Target, an anti-sigma factor antagonist from Alphaproteobacteria: MGFRIEHSAGGVVVRVTDTRLDAAQAIRFKDGLREIVARHGPVIVLDLGAVDFMDSSGLGAILSIRRTLPSTHRLELAALTPNVRRVFRLTHMDTVFTIHDAAPATQPQPCEEAGGPGAARPQRGMQ

Starting design, a 76-residue minibinder: PDDREYKLRLRGIDLEVFEIGDRAWIFIRERDAKRFFRLLGLKEPERVFAEREGNGIVLVPLRAEDFRERVRRVEQ

In silico complex, binder last:
């Protein structure tokens, strides 16, 4: 189960790198995301832009993570693919999650030739 | 949080249930959906198809108290 954690001006973005969230993935997804949300917050944006299939186990994992978050934390979603977005809309899960069309920018500017020391820049080889 | 997640077997139908606040989301296999609606006295609500390989999952949103009351009536 793969995640990328990126920081943004508004919080953290957690990008799911797998394309399917089904029964085979759901336990590892839930456990991995729980570890991430325990270390980050208060707003965590889950980017599902790579996920093009989700069954009840995947949906249940997302609901379960929401259930276990402290009241000071929020789980928001982003970049839902068409199939996943339809699932959320038809199930009314969009009423309990904030869903963004795209994740917040995590590096709002490309690698900039810096003039100022101490600017928070990634390494020059931004891979 | 007051959220709950549990599985329930009702008259041979497997249900996966999430309760958040006063709402419940019930996940059932599509093959069981008509029987589920009949047992609980529900009209066929909007269905959710979240598969690309024929996994046929129906998700039924209800108020949590309404769901619990309907289940109780079936089990009596």
């Amino acid at each position: 189960m793969g995640f990328r954690i990126e920081h943004s001006a508004g919080g953290v973005v957690v990008r799911v790198t797998d394309t399917r969230l089904d029964a085979a993935q759901a336990i590892r997804f839930k456990d991995g995301l729980r570890e991430i949300v325990a270390r980050h917050g208060p707003v965590i944006v889950l980017d599902l832009g790579a996920v093009d299939f989700m069954d009840s186990s995947g949906l249940g994992a997302i609901l379960s993570i929401r259930r276990t978050l402290p009241s000071t934390h929020r789980l928001e979603l982003a970049a839902l693919t068409p199939n996943v977005r339809r699932v959320f809309r038809l199930t009314h899960m969009d009423t309990v999650f904030t869903i963004h069309d795209a994740a917040p920018a995590t590096q709002p500017q490309p690698c900039e030739e810096a003039g100022g020391p101490g600017a928070a820049r990634p390494q020059r080889g931004m891979q | 949080p007051d959220d709950r997640e549990y599985k329930l077997r009702l008259r041979g139908i497997d249900l996966e249930v999430f309760e958040i606040g006063d709402r419940a989301w019930i996940f059932i296999r599509e093959r069981d959906a008509k029987r589920f609606f009949r047992l609980l006295g529900l009209k066929e609500p909007e269905r959710v198809f979240a598969e690309r390989e024929g996994n046929g999952i129906v998700l039924v949103p209800l108020r949590a108290e309404d769901f619990r009351e309907r289940v109780r009536r079936v089990e009596q």

The target site is mostly helical. Its nonpolar surface includes L59, L63, V87, M93 and V96, bordered by the positively charged R66 and R67 and the polar D55, S56, T91 and H92. The binder meets it with beta strands and loops. All structures and outcomes here come from computation, with none measured in the laboratory.

Q: Binder W25, on strand 3, hydrogen-bonds to the backbone of target T91 and rests against M93 and V96. What does W25E do?

A: Predicted affinity falls, and the starting design remains the running best. The variant cannot be placed reliably, probably because a charged glutamate is a poor substitute for a large ring on a nonpolar patch.

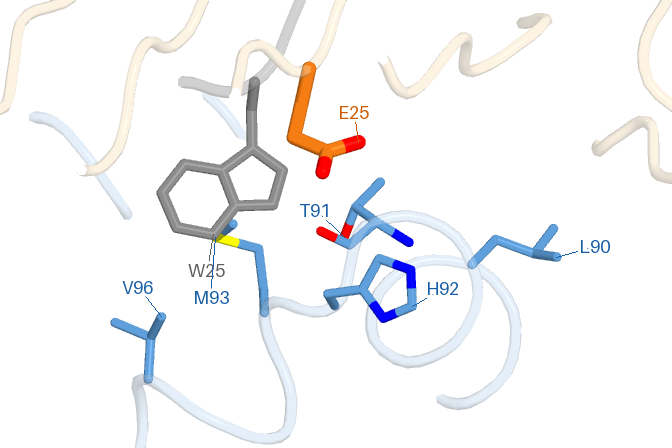
W25E near target T91, M93 and V96, with the old side chain gray, the new one orange and target residues blue. Only one of the repeated predictions is pictured each time, with dashes for its possible hydrogen bonds; the discussion ignores those that don't recur across predictions.

Q: Binder I20, on strand 2, touches target R66. What follows from shortening it with I20V?

A: Predicted affinity holds about level, and the mutation is not kept. Valine touches target V96 instead, so one small contact may replace another.

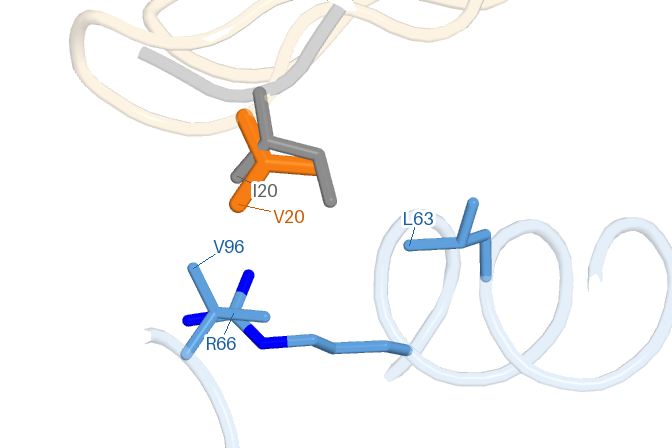
I20V beside target L63, R66 and V96.

Q: Binder loop residue D3 forms a salt bridge with target R66 and leans on R67. How does D3Q fare?

A: It lowers predicted affinity and is dropped. No dependable binding geometry emerges; the likely cost is the negative charge that paired with arginine.

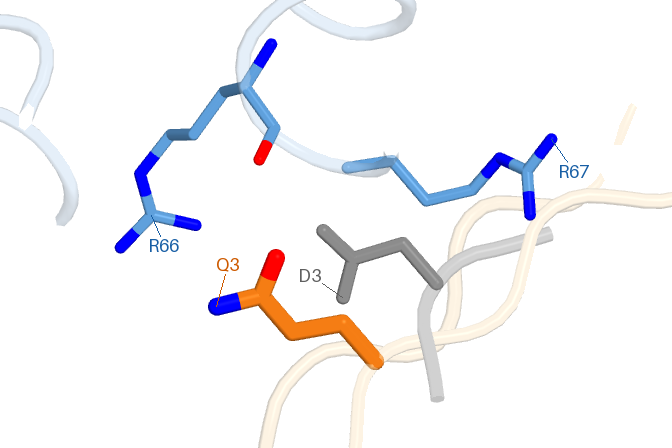
D3Q beside target R66 and R67.

Q: On strand 3, binder F27 lies against target S56 and L63. What happens when F27Y adds a hydroxyl?

A: Predicted affinity falls, so phenylalanine stays. The variant's placement is uncertain, but burying a hydroxyl without a good partner could explain the loss.

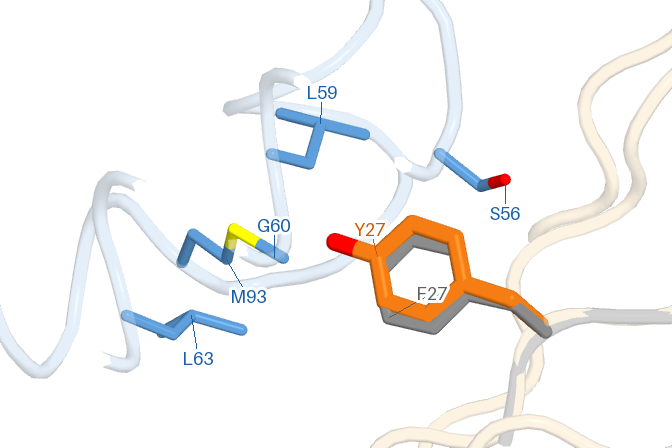
F27Y, overlaid on the earlier design's pose, near target S56, G60 and L63.

Q: Binder E5, on strand 1, makes a salt bridge with target R67, while binder loop residue R47 grazes target L90. What about E5Q+R47L?

A: The pair is discarded because predicted affinity falls. Both mutations remove a charge, but with no trustworthy structure and neither tried alone, the cause is unresolved.

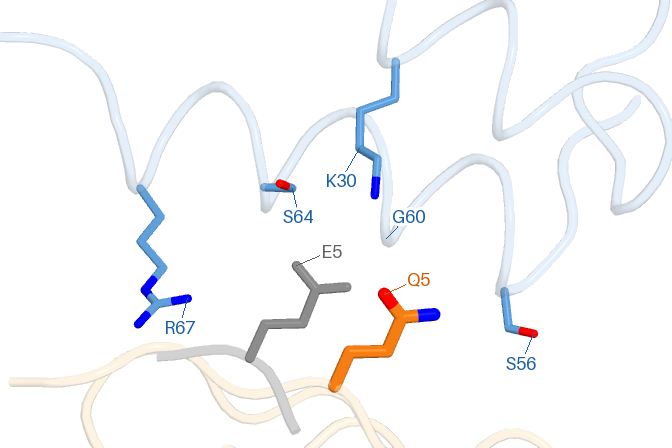
E5Q with target S64 and R67 among the residues shown.

Q: Binder A50 on strand 4 and E51 in the following loop have no lasting target contact. What does A50G+E51G bring?

A: Predicted affinity rises, giving a new running best. Neither glycine makes a steady contact, but binder N55 now touches target A23 and hydrogen-bonds to S56 and S57, while binder E53 loses its salt bridge with target R20. Glycine's flexibility probably lets the loop settle differently.

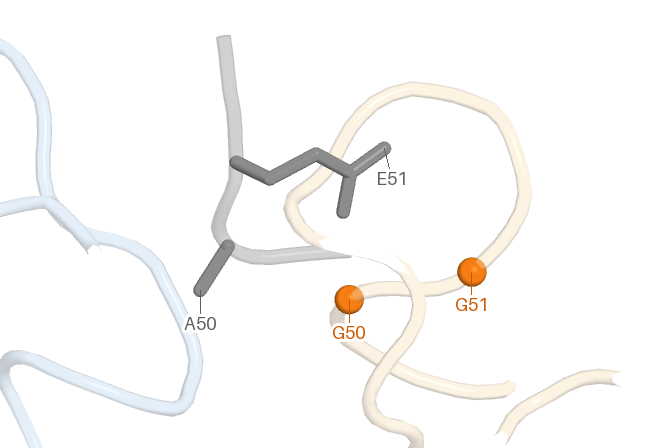
A50G+E51G, with the old binder overlaid on the new pose and no target residue near enough to draw.

Q: Binder D3 still pairs with target R66, and binder F27 now covers target S56, G60 and L63. Where does D3Q+F27S lead?

A: Predicted affinity falls sharply, and the pair is rejected. The complex cannot be modelled with confidence. Losing the aromatic ring plausibly compounds the lost charge, although F27S is not tried alone.

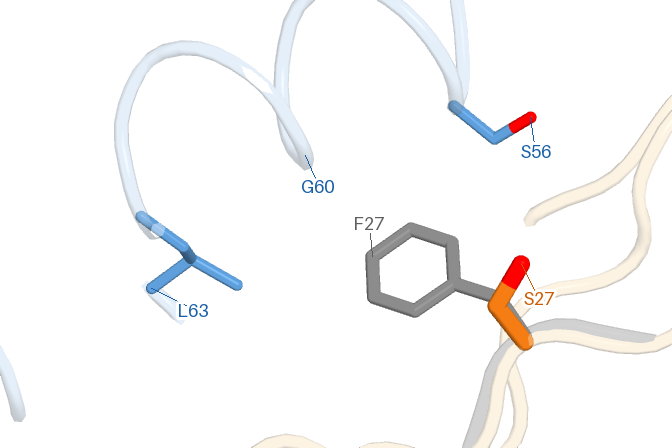
F27S, overlaid on the earlier design's pose, near target S56, G60 and L63.

Q: Binder W25 retains its bond to the target T91 backbone and its contacts with M93 and V96. How does W25Y compare?

A: Predicted affinity falls, and tryptophan stays. Tyrosine still reaches target M93 and V96 but bonds to the backbone of H92 instead. Tryptophan's broader ring and the position of its donor seem to fit better.

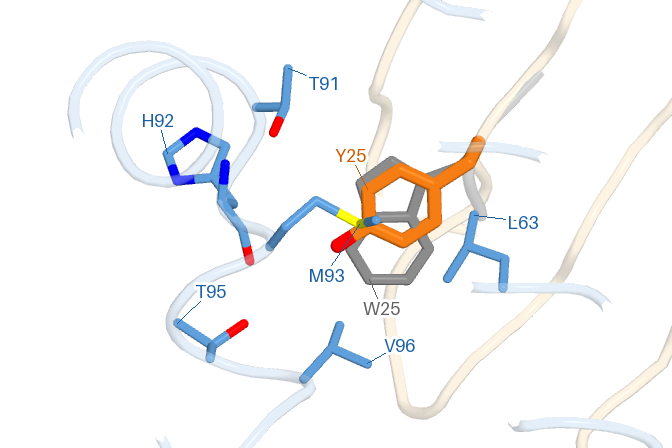
W25Y among target T91, H92, M93 and V96.

Q: Binder R4, on strand 1, only brushes target R67. What is the effect of R4V?

A: This step lowers predicted affinity and is set aside. It yields no reliable pose, and so faint an original contact does not explain the loss.

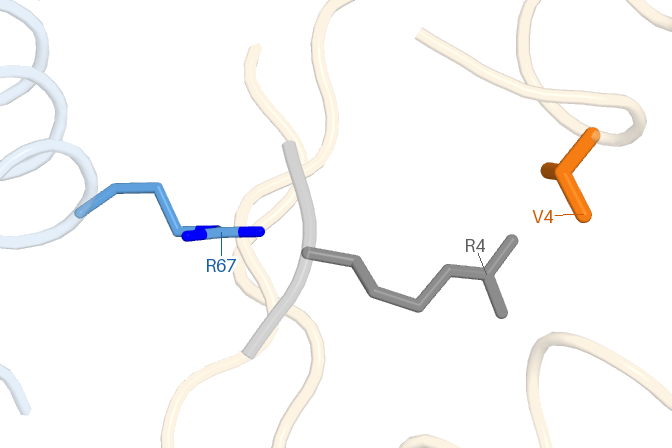
R4V, overlaid on the earlier design's pose, near target R67.

Q: Binder R23, on strand 3, sits against target H92. What comes of R23W?

A: Predicted affinity rises, and the mutation joins the running best. Tryptophan keeps the H92 contact, binder W25 gains target L63, and binder N55 lets go of target A23 and S57. A flat ring may suit histidine better than a flexible, charged chain does.

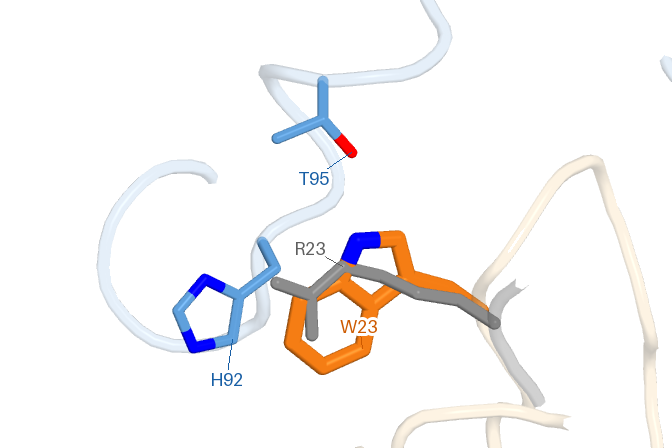
R23W beside target H92 and T95.

Q: Binder F49, on strand 4, contacts target D55, S56, L59, V87 and T91, and binder loop residue R52 skims target F53. What does F49P+R52P do?

A: Predicted affinity is essentially unchanged, so the running best stands. Neither proline holds a target contact, and binder I57 leaves target S56. The phenylalanine may contribute less than its contacts suggest.

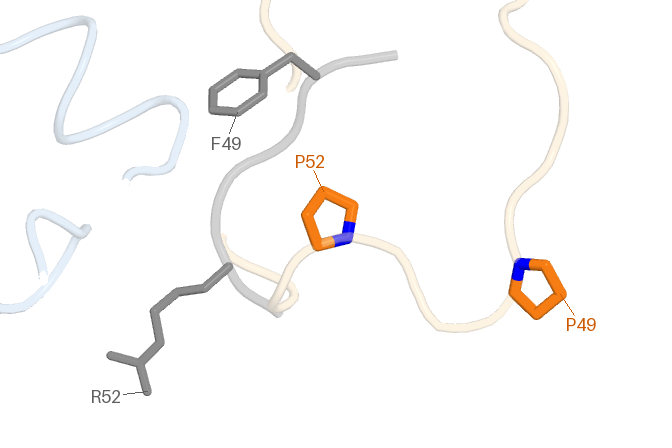
F49P+R52P, with the old binder overlaid on the new pose and no target residue near enough to draw.

Q: Binder D3 has its salt bridge to target R66, and binder F18, on strand 2, meets target L63 and S64. How does D3W+F18T fare?

A: Predicted affinity falls, and neither mutation is kept. W3 lies against target R67 without the salt bridge, T18 retains only target L63, and binder F49 picks up target M54. The lost charge, the lost ring at position 18, or both could be responsible.

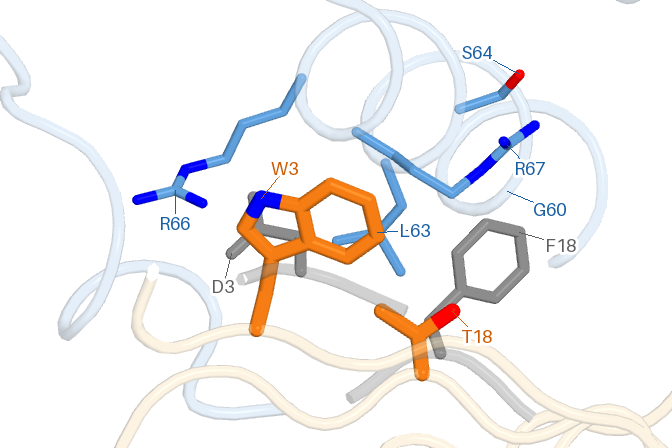
D3W+F18T near target L63, S64, R66 and R67.

Q: Binder E5 lies along target R67 and pairs with its charge, while binder F27 covers target S56, G60 and L63. What about E5Y+F27W?

A: There is little change in predicted affinity, and the pair is not adopted. Y5 still touches target R67, and W27 keeps target G60 and L63 while hydrogen-bonding to the S56 backbone. Binder F18 gains target R67, and binder I57 loses target S56. These gains may offset the losses, including the salt bridge.

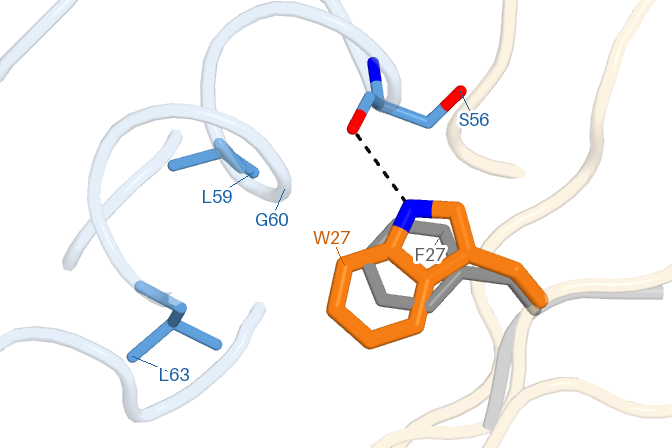
F27W beside target S56, L59, G60 and L63.

Q: Binder F49 still spans target D55, S56, L59, V87 and T91, with binder R52 just reaching target F53. What does F49S+R52G produce?

A: Predicted affinity rises sharply, making this the running best. S49 forms a backbone-to-backbone hydrogen bond with target S56, while G52 has no steady partner. The backbone of binder G50 also bonds to S56, and binder V48 settles against target D55 and L59. Binder I57 and L59 lose their packing with target S56 and T91, respectively.

A small, flexible segment probably lets the main chain approach the target. The prolines remove the same side chains without benefit, perhaps because they are rigid and lack a backbone NH. Neither mutation can be credited alone.

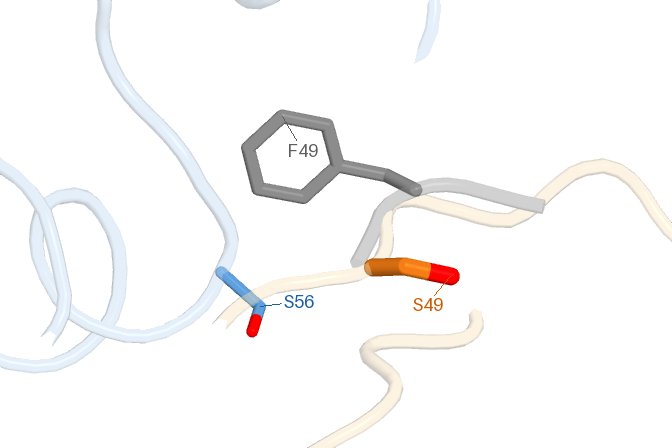
F49S near target S56, with the old binder overlaid on the new pose.

Q: Binder F18 now rests on target L63, S64 and R67. What happens with the larger ring of F18W?

A: A steep fall in predicted affinity rules it out. Tryptophan keeps the same partners and binder L59 regains target T91, but binder S49 loses its bond to target S56. Binder E5 and V48 also lose their packing with target R67 and L59, respectively. The extra bulk may shift the whole sheet.

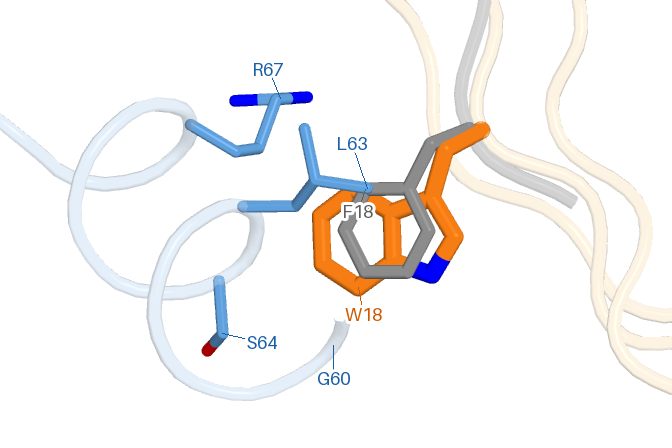
F18W beside target G60, L63, S64 and R67.

Q: Binder I20 touches target R66 and V96, and the adjacent binder loop residue G21 has no stable contact. What results from I20V+G21P?

A: Predicted affinity falls a long way, leaving the running best in place. V20 scarcely reaches target R66 and V96, P21 makes no steady contact, and binder D3 gains target R67. Since I20V alone is neutral in the starting design, the likelier culprit is proline restricting the loop.

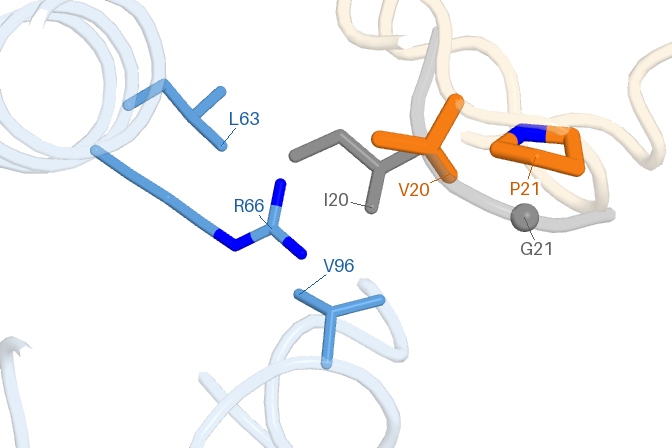
I20V+G21P near target L63, R66 and V96.

The best design overall carries R23W+F49S+A50G+E51G+R52G, with a confidently modelled interface and predicted affinity far above the start.

Its sequence: PDDREYKLRLRGIDLEVFEIGDWAWIFIRERDAKRFFRLLGLKEPERVSGGGEGNGIVLVPLRAEDFRERVRRVEQ

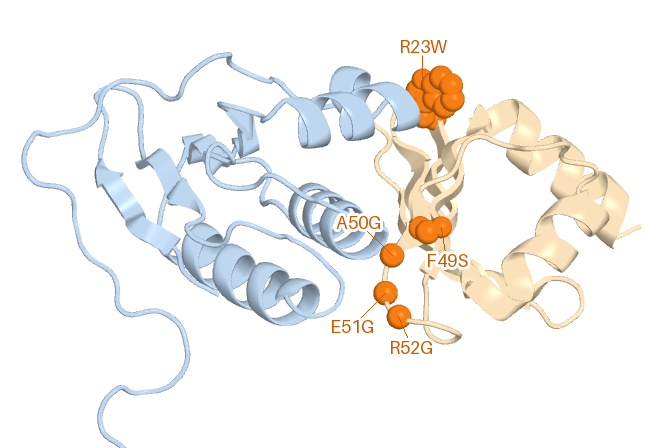
The final complex, with the target pale blue, the binder pale orange and side chains that differ from the start as orange spheres.

Against this target, the predictions favor an aromatic binder core: F18 and F27 against target L63, W25 on target M93 and V96 with a bond to the T91 backbone, and W23 against target H92. Beside it, they favor an acidic residue at binder position 3 for target R66, and a branched nonpolar one at position 20. Near target D55 and S56, they favor small, flexible residues at binder positions 49 to 52, where the backbone supplies hydrogen bonds and neighboring V48 supplies packing.

The predictions argue against glutamate or tyrosine at binder position 25, tyrosine at 27, tryptophan at 18, valine at 4 and loss of the charge at 3. Serine at 27 and proline at 21 also look unfavorable, though each is seen only alongside another mutation.